Substitutions in a minibinder against the toxin RelE

The target is the addiction module toxin RelE, from Pseudomonadota.

Target sequence: MQLIGLLKLDNFKKKHADARGPLDAWRDDIERSNWIEPQDIKSRYATASFLSDNRIIFNIKGNSYRLVVKVKYQNGLVLIEWIGTHAEYSKQTFTE

Starting binder, 89 residues: QNMPMTPKQKKAKEIYKKNEKAMDAAYEKLKAEGGKGAISEKEFMEVLDELQEVFLEQFVEGNFEVDFKSDEDAIEYFKKKLKARRAAQ

Computed backbone of the complex, before any changes:
């Protein structure tokens, strides 16, 4: 998959040093993946949440952080929409 | 299976990487300058969202009008978008 919006992760890693390793591992895994449908992601990331409009919520470093992306399967794209702590995510409104 | 990128798609990604780097430099400069109306991290992320939408248009349709040639181009883009967003509040 092609990742777009990596700057959002880079800025988050500056504020959360303990997220660096897990986010680098996540990035590497995404960039090596060939996902064509949601089941491919579910098979790899069992705890991921699947929302409307091909939005996916990943758990980073256990339950510490939430990473929200949008997937364009036809284009092989993953667009990084948001990253934050679990508490910050609870204050957000993401459409189901 | 991932589709191979076309030359148009490769160009769009190349431009996006350059534009994103210039936006990061612009953010650091504007944040360091400070003062009234200093840019927030939330505002920066919102402008990055707009740049991602421009990328999608470039990637799908090949319109390459947004192509920063310098950090100053990114600063002007930032200021324009920030002014528009604050005026809409």
């Amino acid at each position: 998959m092609q990742l777009i919006g990596l700057l959002k992760l880079d800025n988050f890693k500056k504020k959360h040093a303990d997220a660096r390793g897990p986010l680098d591992a996540w990035r590497d895994d995404i960039e090596r993946s060939n996902w064509i449908e949601p089941q491919d992601i579910k098979s790899r990331y069992a705890t991921a949440s699947f929302l409307s409009d091909n939005r996916i919520i990943f758990n980073i470093k256990g339950n510490s952080y939430r990473l929200v992306v949008k997937v364009k399967y036809q284009n092989g794209l993953v667009l990084i929409e948001w990253i934050g702590t679990h508490a910050e995510y609870s204050k957000q409104t993401f459409t189901e | 299976q991932n589709m191979p990128m076309t030359p148009k798609q490769k160009k769009a990604k190349e431009i996006y990487k350059k534009n994103e780097k210039a936006m990061d430099a612009a953010y650091e400069k504007l944040k360091a300058e400070g003062g009234k109306g200093a840019i927030s991290e939330k505002e920066f992320m919102e402008v990055l969202d707009e740049l991602q939408e421009v990328f999608l248009e470039q990637f799908v349709e090949g319109n390459f009008e947004v192509d920063f040639k310098s950090d100053e181009d990114a600063i002007e883009y930032f200021k324009k978008k920030l002014k528009a967003r604050r005026a809409a509040q």

All structures and binding changes here are computer predictions, not laboratory measurements.

Compared with the starting binder, does the candidate carrying V60D and V66L have improved binding?

Result: Yes, predicted binding improves, making this the running best. Binder Val60, in helix 2, has no steady target contact, whereas Asp60 forms a salt bridge with target Lys72. Loop position 66 lacks steady contact with either side chain. The new charge pair is a plausible cause, though neither substitution is tested alone.

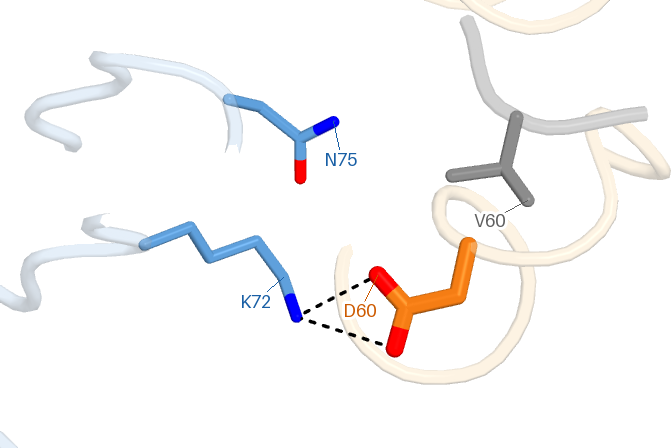
V60D near target Lys72 and Asn75, with the old side chain gray, the new one orange and target residues blue. These views use one predicted model apiece and draw its polar contacts as dashes; some don't hold up in repeat predictions, and the text doesn't count them.

Tighter or looser binding after E20L and E41D?

Result: Far looser, by prediction, so both are discarded. Binder Glu20, in helix 1, rests against target Gly5 and Leu7 and hydrogen-bonds to the Leu7 backbone. Binder Glu41, in helix 2, pairs with target Lys15. The candidate cannot be placed on the target with confidence. Leucine's side chain cannot hydrogen-bond and aspartate has less reach than glutamate, so either could be responsible.

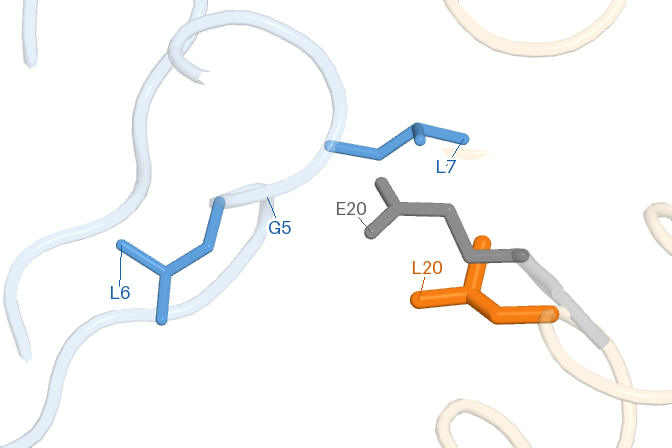
E20L beside target Gly5, Leu6 and Leu7.

What does M3L do to the binder's affinity for the target?

Result: Nothing meaningful; predicted affinity holds steady, and Met3 stays. In the binder's N-terminal loop, methionine and leucine both lie against target Gln74, so one hydrophobic side chain seems to serve as well as the other.

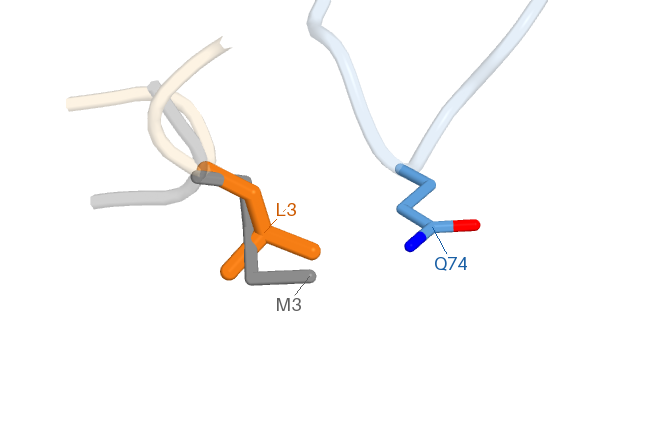
M3L beside target Gln74.

For the candidate with E41S and Q52H, which way does binding move, if at all?

Result: Downward: modelled binding deteriorates, and neither is kept. Binder Ser41, short and uncharged, only grazes target Lys15, losing the salt bridge. In helix 2, binder Gln52 hydrogen-bonds to target Lys8 and the Ile80 backbone. His52 touches target Lys8 and Leu79 but makes neither bond. Both sites lose polar interactions, and their shares of the decline are unknown.

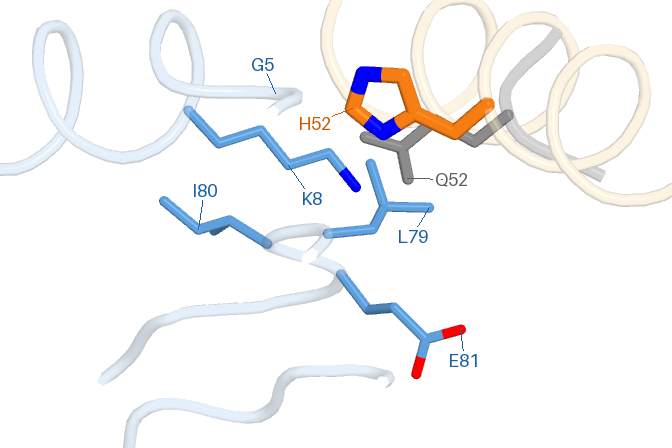
Q52H among target Gly5, Lys8, Leu79, Ile80 and Glu81.

Up, down or flat: binding after F59D?

Result: Sharply down in the prediction, so Phe59 stays. This helix 2 residue covers target Lys72, Asn75 and Leu77, and with aspartate the model finds no convincing bound arrangement. A nearby lysine might seem to invite an acid, but losing the ring and putting a charge beside target Leu77 probably costs far more than any pairing could return.

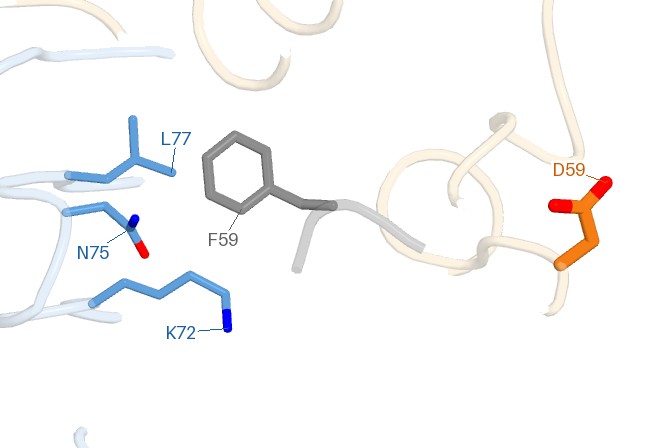
F59D laid onto the earlier design's pose, with target Lys72, Asn75 and Leu77.

Compared with the running best, does Q1K improve binding?

Result: No, predicted binding is on a par, and the substitution is dropped. Binder Gln1 has no steady contact, and Lys1 merely brushes target Ile36. The tip of the chain seems to contribute little with either residue.

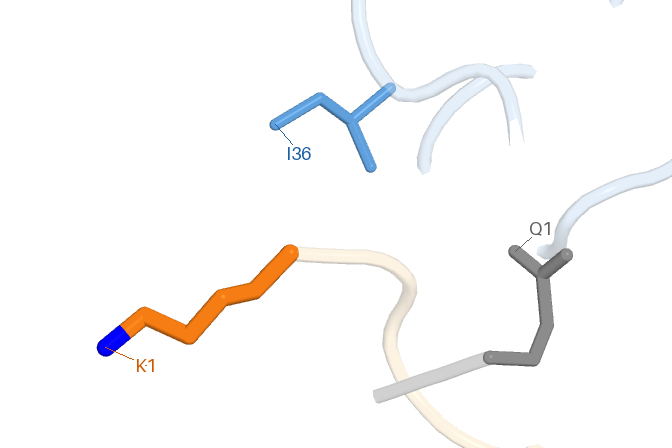
Q1K near target Ile36, with the old binder laid onto the new pose.

Is binding tighter or looser with L56W?

Result: Tighter in the model, and this becomes the running best. Binder Leu56, in helix 2, touches only target Leu79. Trp56 spreads across target Ile4, Lys70, Val71, Lys72, Leu77 and Leu79, and its backbone hydrogen-bonds to Lys72. The broad ring appears to cover a strand surface that leucine leaves open, including the hydrocarbon stems of the lysines. Binder Asn2 also gains hydrogen bonds to the backbone of target Trp35 and Tyr73.

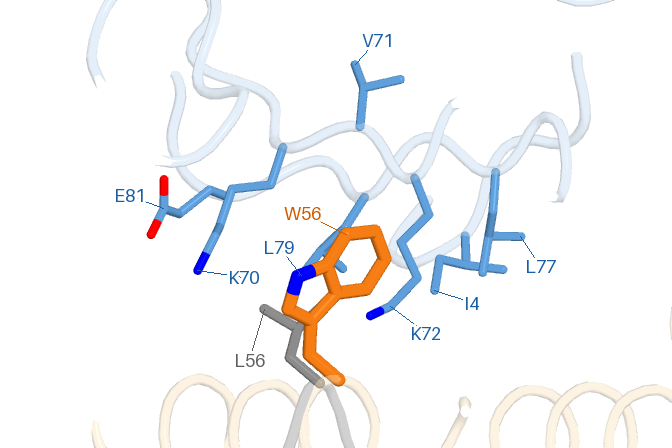
L56W with target Ile4, Lys70, Val71, Lys72, Leu77, Leu79 and Glu81.

What do Q52M and F55L do to affinity?

Result: They lower predicted affinity greatly and are discarded. Binder Met52 lies against target Ile4, Gly5 and Leu79 but cannot make glutamine's hydrogen bonds to target Lys8 and the Ile80 backbone. One turn along helix 2, binder Phe55 presses on target Ile4 and Leu77, while the smaller Leu55 holds no steady contact. Either loss could matter; hydrophobic character alone does not preserve the fit.

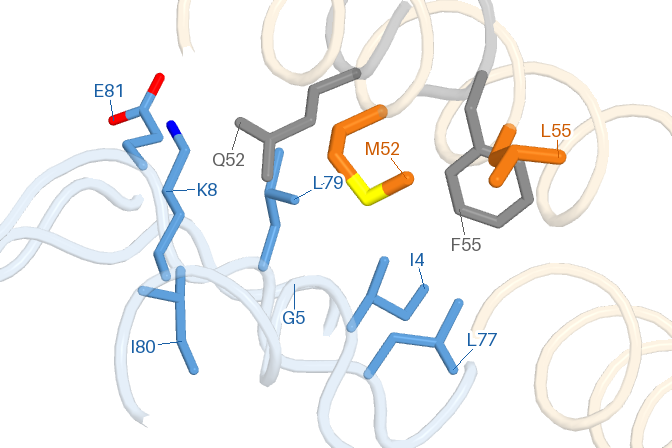
Q52M and F55L with target Ile4, Gly5, Lys8, Leu77, Leu79, Ile80 and Glu81.

For the candidate with E20A and E41R, what is the direction of any change in binding?

Result: Steeply downward in the prediction; neither is carried forward. Binder Ala20 loses glutamate's hold on target Gly5 and Leu7, including the backbone hydrogen bond. Binder Arg41 hydrogen-bonds to target Asn11, but gives up the Lys15 salt bridge and brings positive charge near target Lys14. Lost anchoring and repulsion may both contribute.

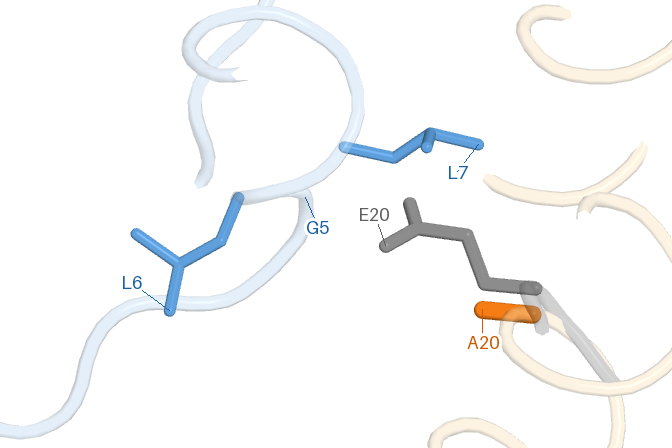
E20A beside target Gly5, Leu6 and Leu7.

Up, down or flat: binding after Q9M and F55M?

Result: Far down, as computed, so the running best stands. In helix 1, binder Met9 settles against target Asn75, which Gln9 only skims. Binder Met55, however, loses phenylalanine's contacts with target Ile4 and Leu77. Leucine lost them too, suggesting that this spot needs the ring, although both replacements come with a second substitution.

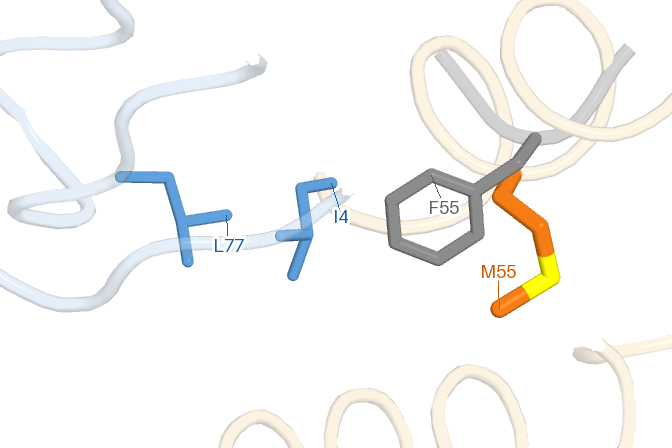
F55M near target Ile4 and Leu77.

Does the candidate with N2M and D49P bind better than the running best?

Result: No, predicted binding declines greatly, and both are rejected. Binder Asn2 hydrogen-bonds to the backbone of target Trp35 and Tyr73, and binder Asp49 forms a salt bridge with target Lys8. Neither replacement keeps a steady contact. Proline also lacks the backbone NH that a helix uses for hydrogen bonding, so it may distort helix 2.

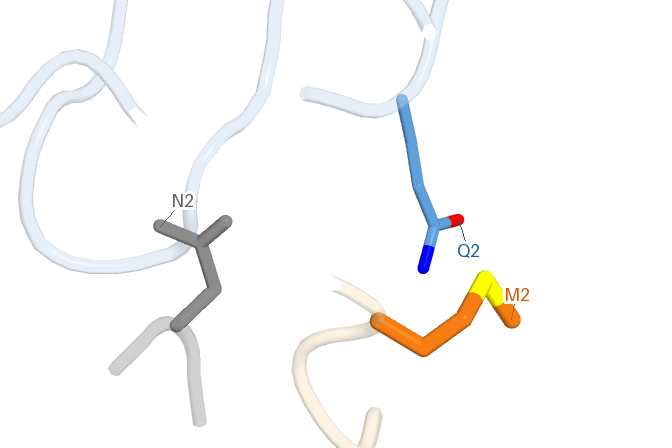
N2M with target Gln2, the old binder laid onto the new pose.

Tighter or looser binding after V47I and V54D?

Result: Tighter, by prediction, and both join the running best. These helix 2 positions have no steady target contact before or after. Binder Gln52 even loses its hydrogen bond to target Lys8, and binder Phe55 its contact with target Leu77. The contacts do not explain the gain.

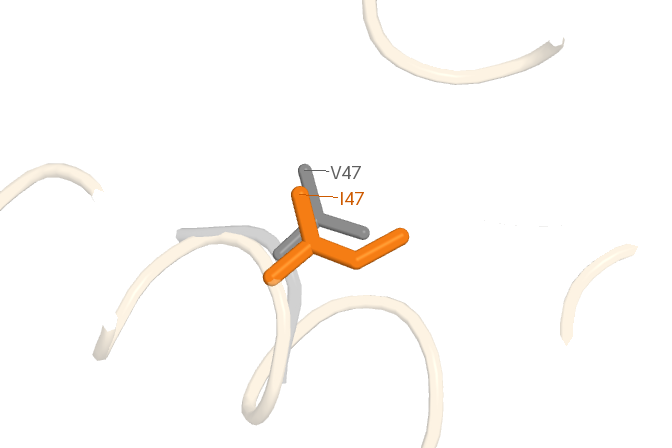
V47I, with no target residue close enough to be drawn.

What do D24N and I75K do to affinity?

Result: They lower it in the model, and neither is kept. Binder residue 24, in helix 1, leans on target Leu7 as either aspartate or asparagine. Binder position 75, in helix 3, has no steady target contact either way. Elsewhere, binder Glu20 loses a hydrogen bond to the target Leu6 backbone. This candidate alone cannot show which substitution hurts.

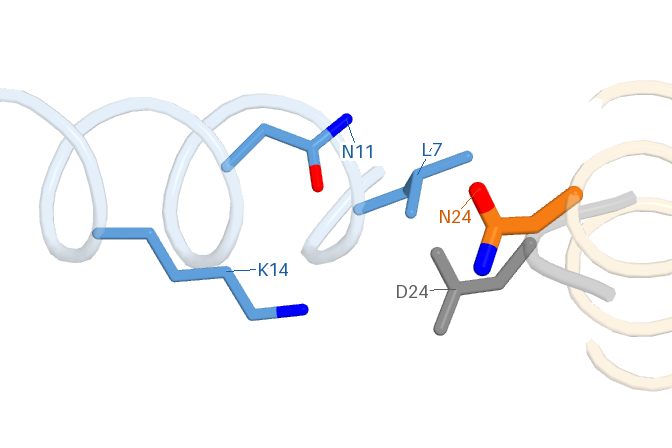
D24N near target Leu7, Asn11 and Lys14.

With M3L and I75K together, which way does binding move, if at all?

Result: Downward: predicted binding deteriorates, and both are dropped. Binder Leu3 keeps methionine's packing and backbone hydrogen bond with target Gln74, while binder Lys75 makes no steady contact. Since M3L was neutral in an earlier design, suspicion falls on I75K, which may disturb the binder's own packing.

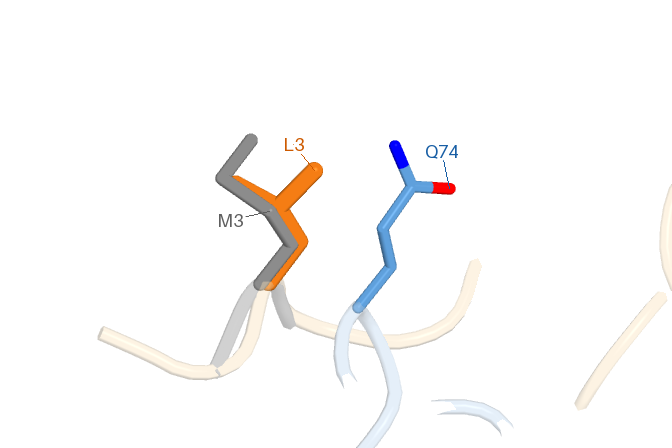
M3L against target Gln74.

Up, down or flat: binding after D24N alone?

Result: Down, as modelled, so Asp24 stays. Binder Asn24 still touches target Leu7, but the bond from binder Glu20 to the target Leu6 backbone again disappears. Asparagine is similar in size to aspartate and uncharged, so the negative charge may help near target Lys14, even without a steady salt bridge.

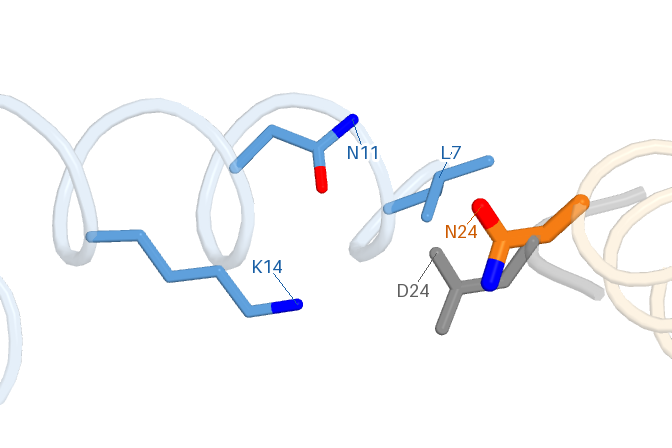
D24N with target Leu7, Asn11 and Lys14.

Compared with the running best, does L48H improve binding?

Result: No, predicted binding declines, and Leu48 is retained. Both side chains sit in helix 2 against target Leu7 and Lys8. With the same partners, the likely difference is chemistry: a polar ring suits a leucine and a lysine's hydrocarbon stem less well than leucine does.

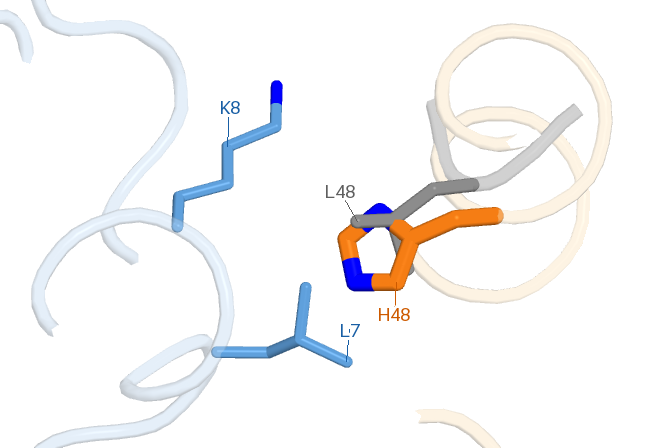
L48H against target Leu7 and Lys8.

Is binding tighter or looser with N2L and M45K?

Result: Looser in the prediction, so neither is adopted. Binder Leu2 only skims the target around Ile36 and Tyr73 to Gly76, without asparagine's hydrogen bonds. In helix 2, binder Met45 rests on target Lys8 and Asn11, whereas Lys45 loses that packing and approaches the like charge of target Lys15. Either change could account for the decline.

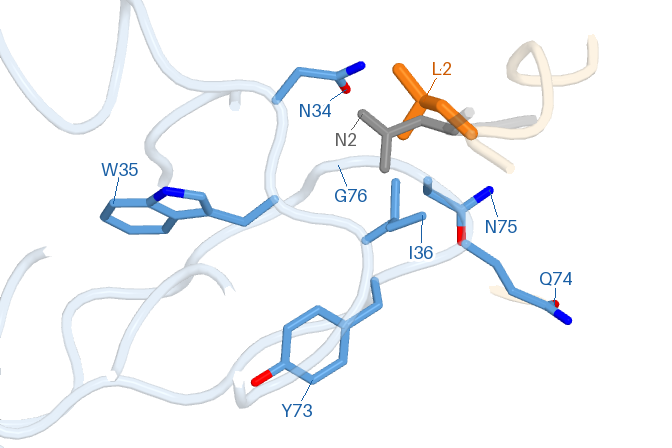
N2L with target Asn34, Trp35, Ile36, Tyr73, Gln74, Asn75 and Gly76.

What does K17L do to affinity?

Result: It lowers predicted affinity, and Lys17 stays. This helix 1 lysine lies against target Ile4, which leucine scarcely reaches. A long, unbranched side chain may span the gap better than a shorter, more hydrophobic one.

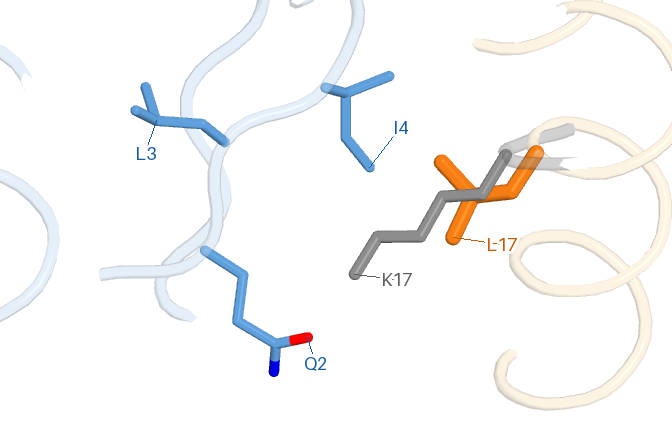
K17L near target Gln2, Leu3 and Ile4.

The overall best design carries V47I, V54D, L56W, V60D and V66L. It is predicted to bind far better than the starting binder, with a confidently modelled interface.

Final binder: QNMPMTPKQKKAKEIYKKNEKAMDAAYEKLKAEGGKGAISEKEFMEILDELQEDFWEQFDEGNFELDFKSDEDAIEYFKKKLKARRAAQ

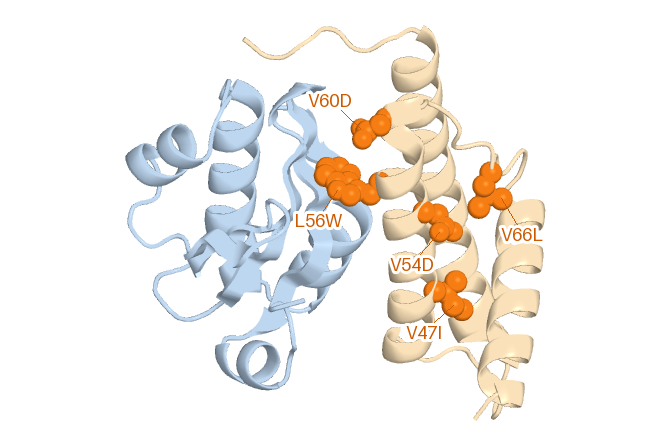
The final complex, with the target pale blue, the binder pale orange and side chains that differ from the start as orange spheres.

The predictions favor aromatic coverage of the target's strand surface around Ile4, Lys72, Leu77 and Leu79, supplied by binder Phe55, Trp56 and Phe59. The evidence is clearest at 56 and 59, where substitutions were tested alone. Binder Lys17 adds a long side chain against target Ile4, while hydrophobic Leu48 and Met45 suit the helical patch at target Leu7, Lys8 and Asn11.

Around this core, the predictions favor acids facing the target's lysines: binder Glu41 with Lys15, Asp49 with Lys8, Asp60 with Lys72, and Asp24 in the neighborhood of Lys14. They also favor polar side chains that bond to the target's backbone, namely binder Asn2, Glu20 and Gln52. Most of these assignments rest on paired substitutions and are less certain.

The predictions argue against shrinking the aromatic residues, putting polar or charged groups on the hydrophobic patches, replacing the backbone-binding side chains with hydrophobic ones, bringing positive charge near target Lys14 and Lys15, or placing proline within helix 2.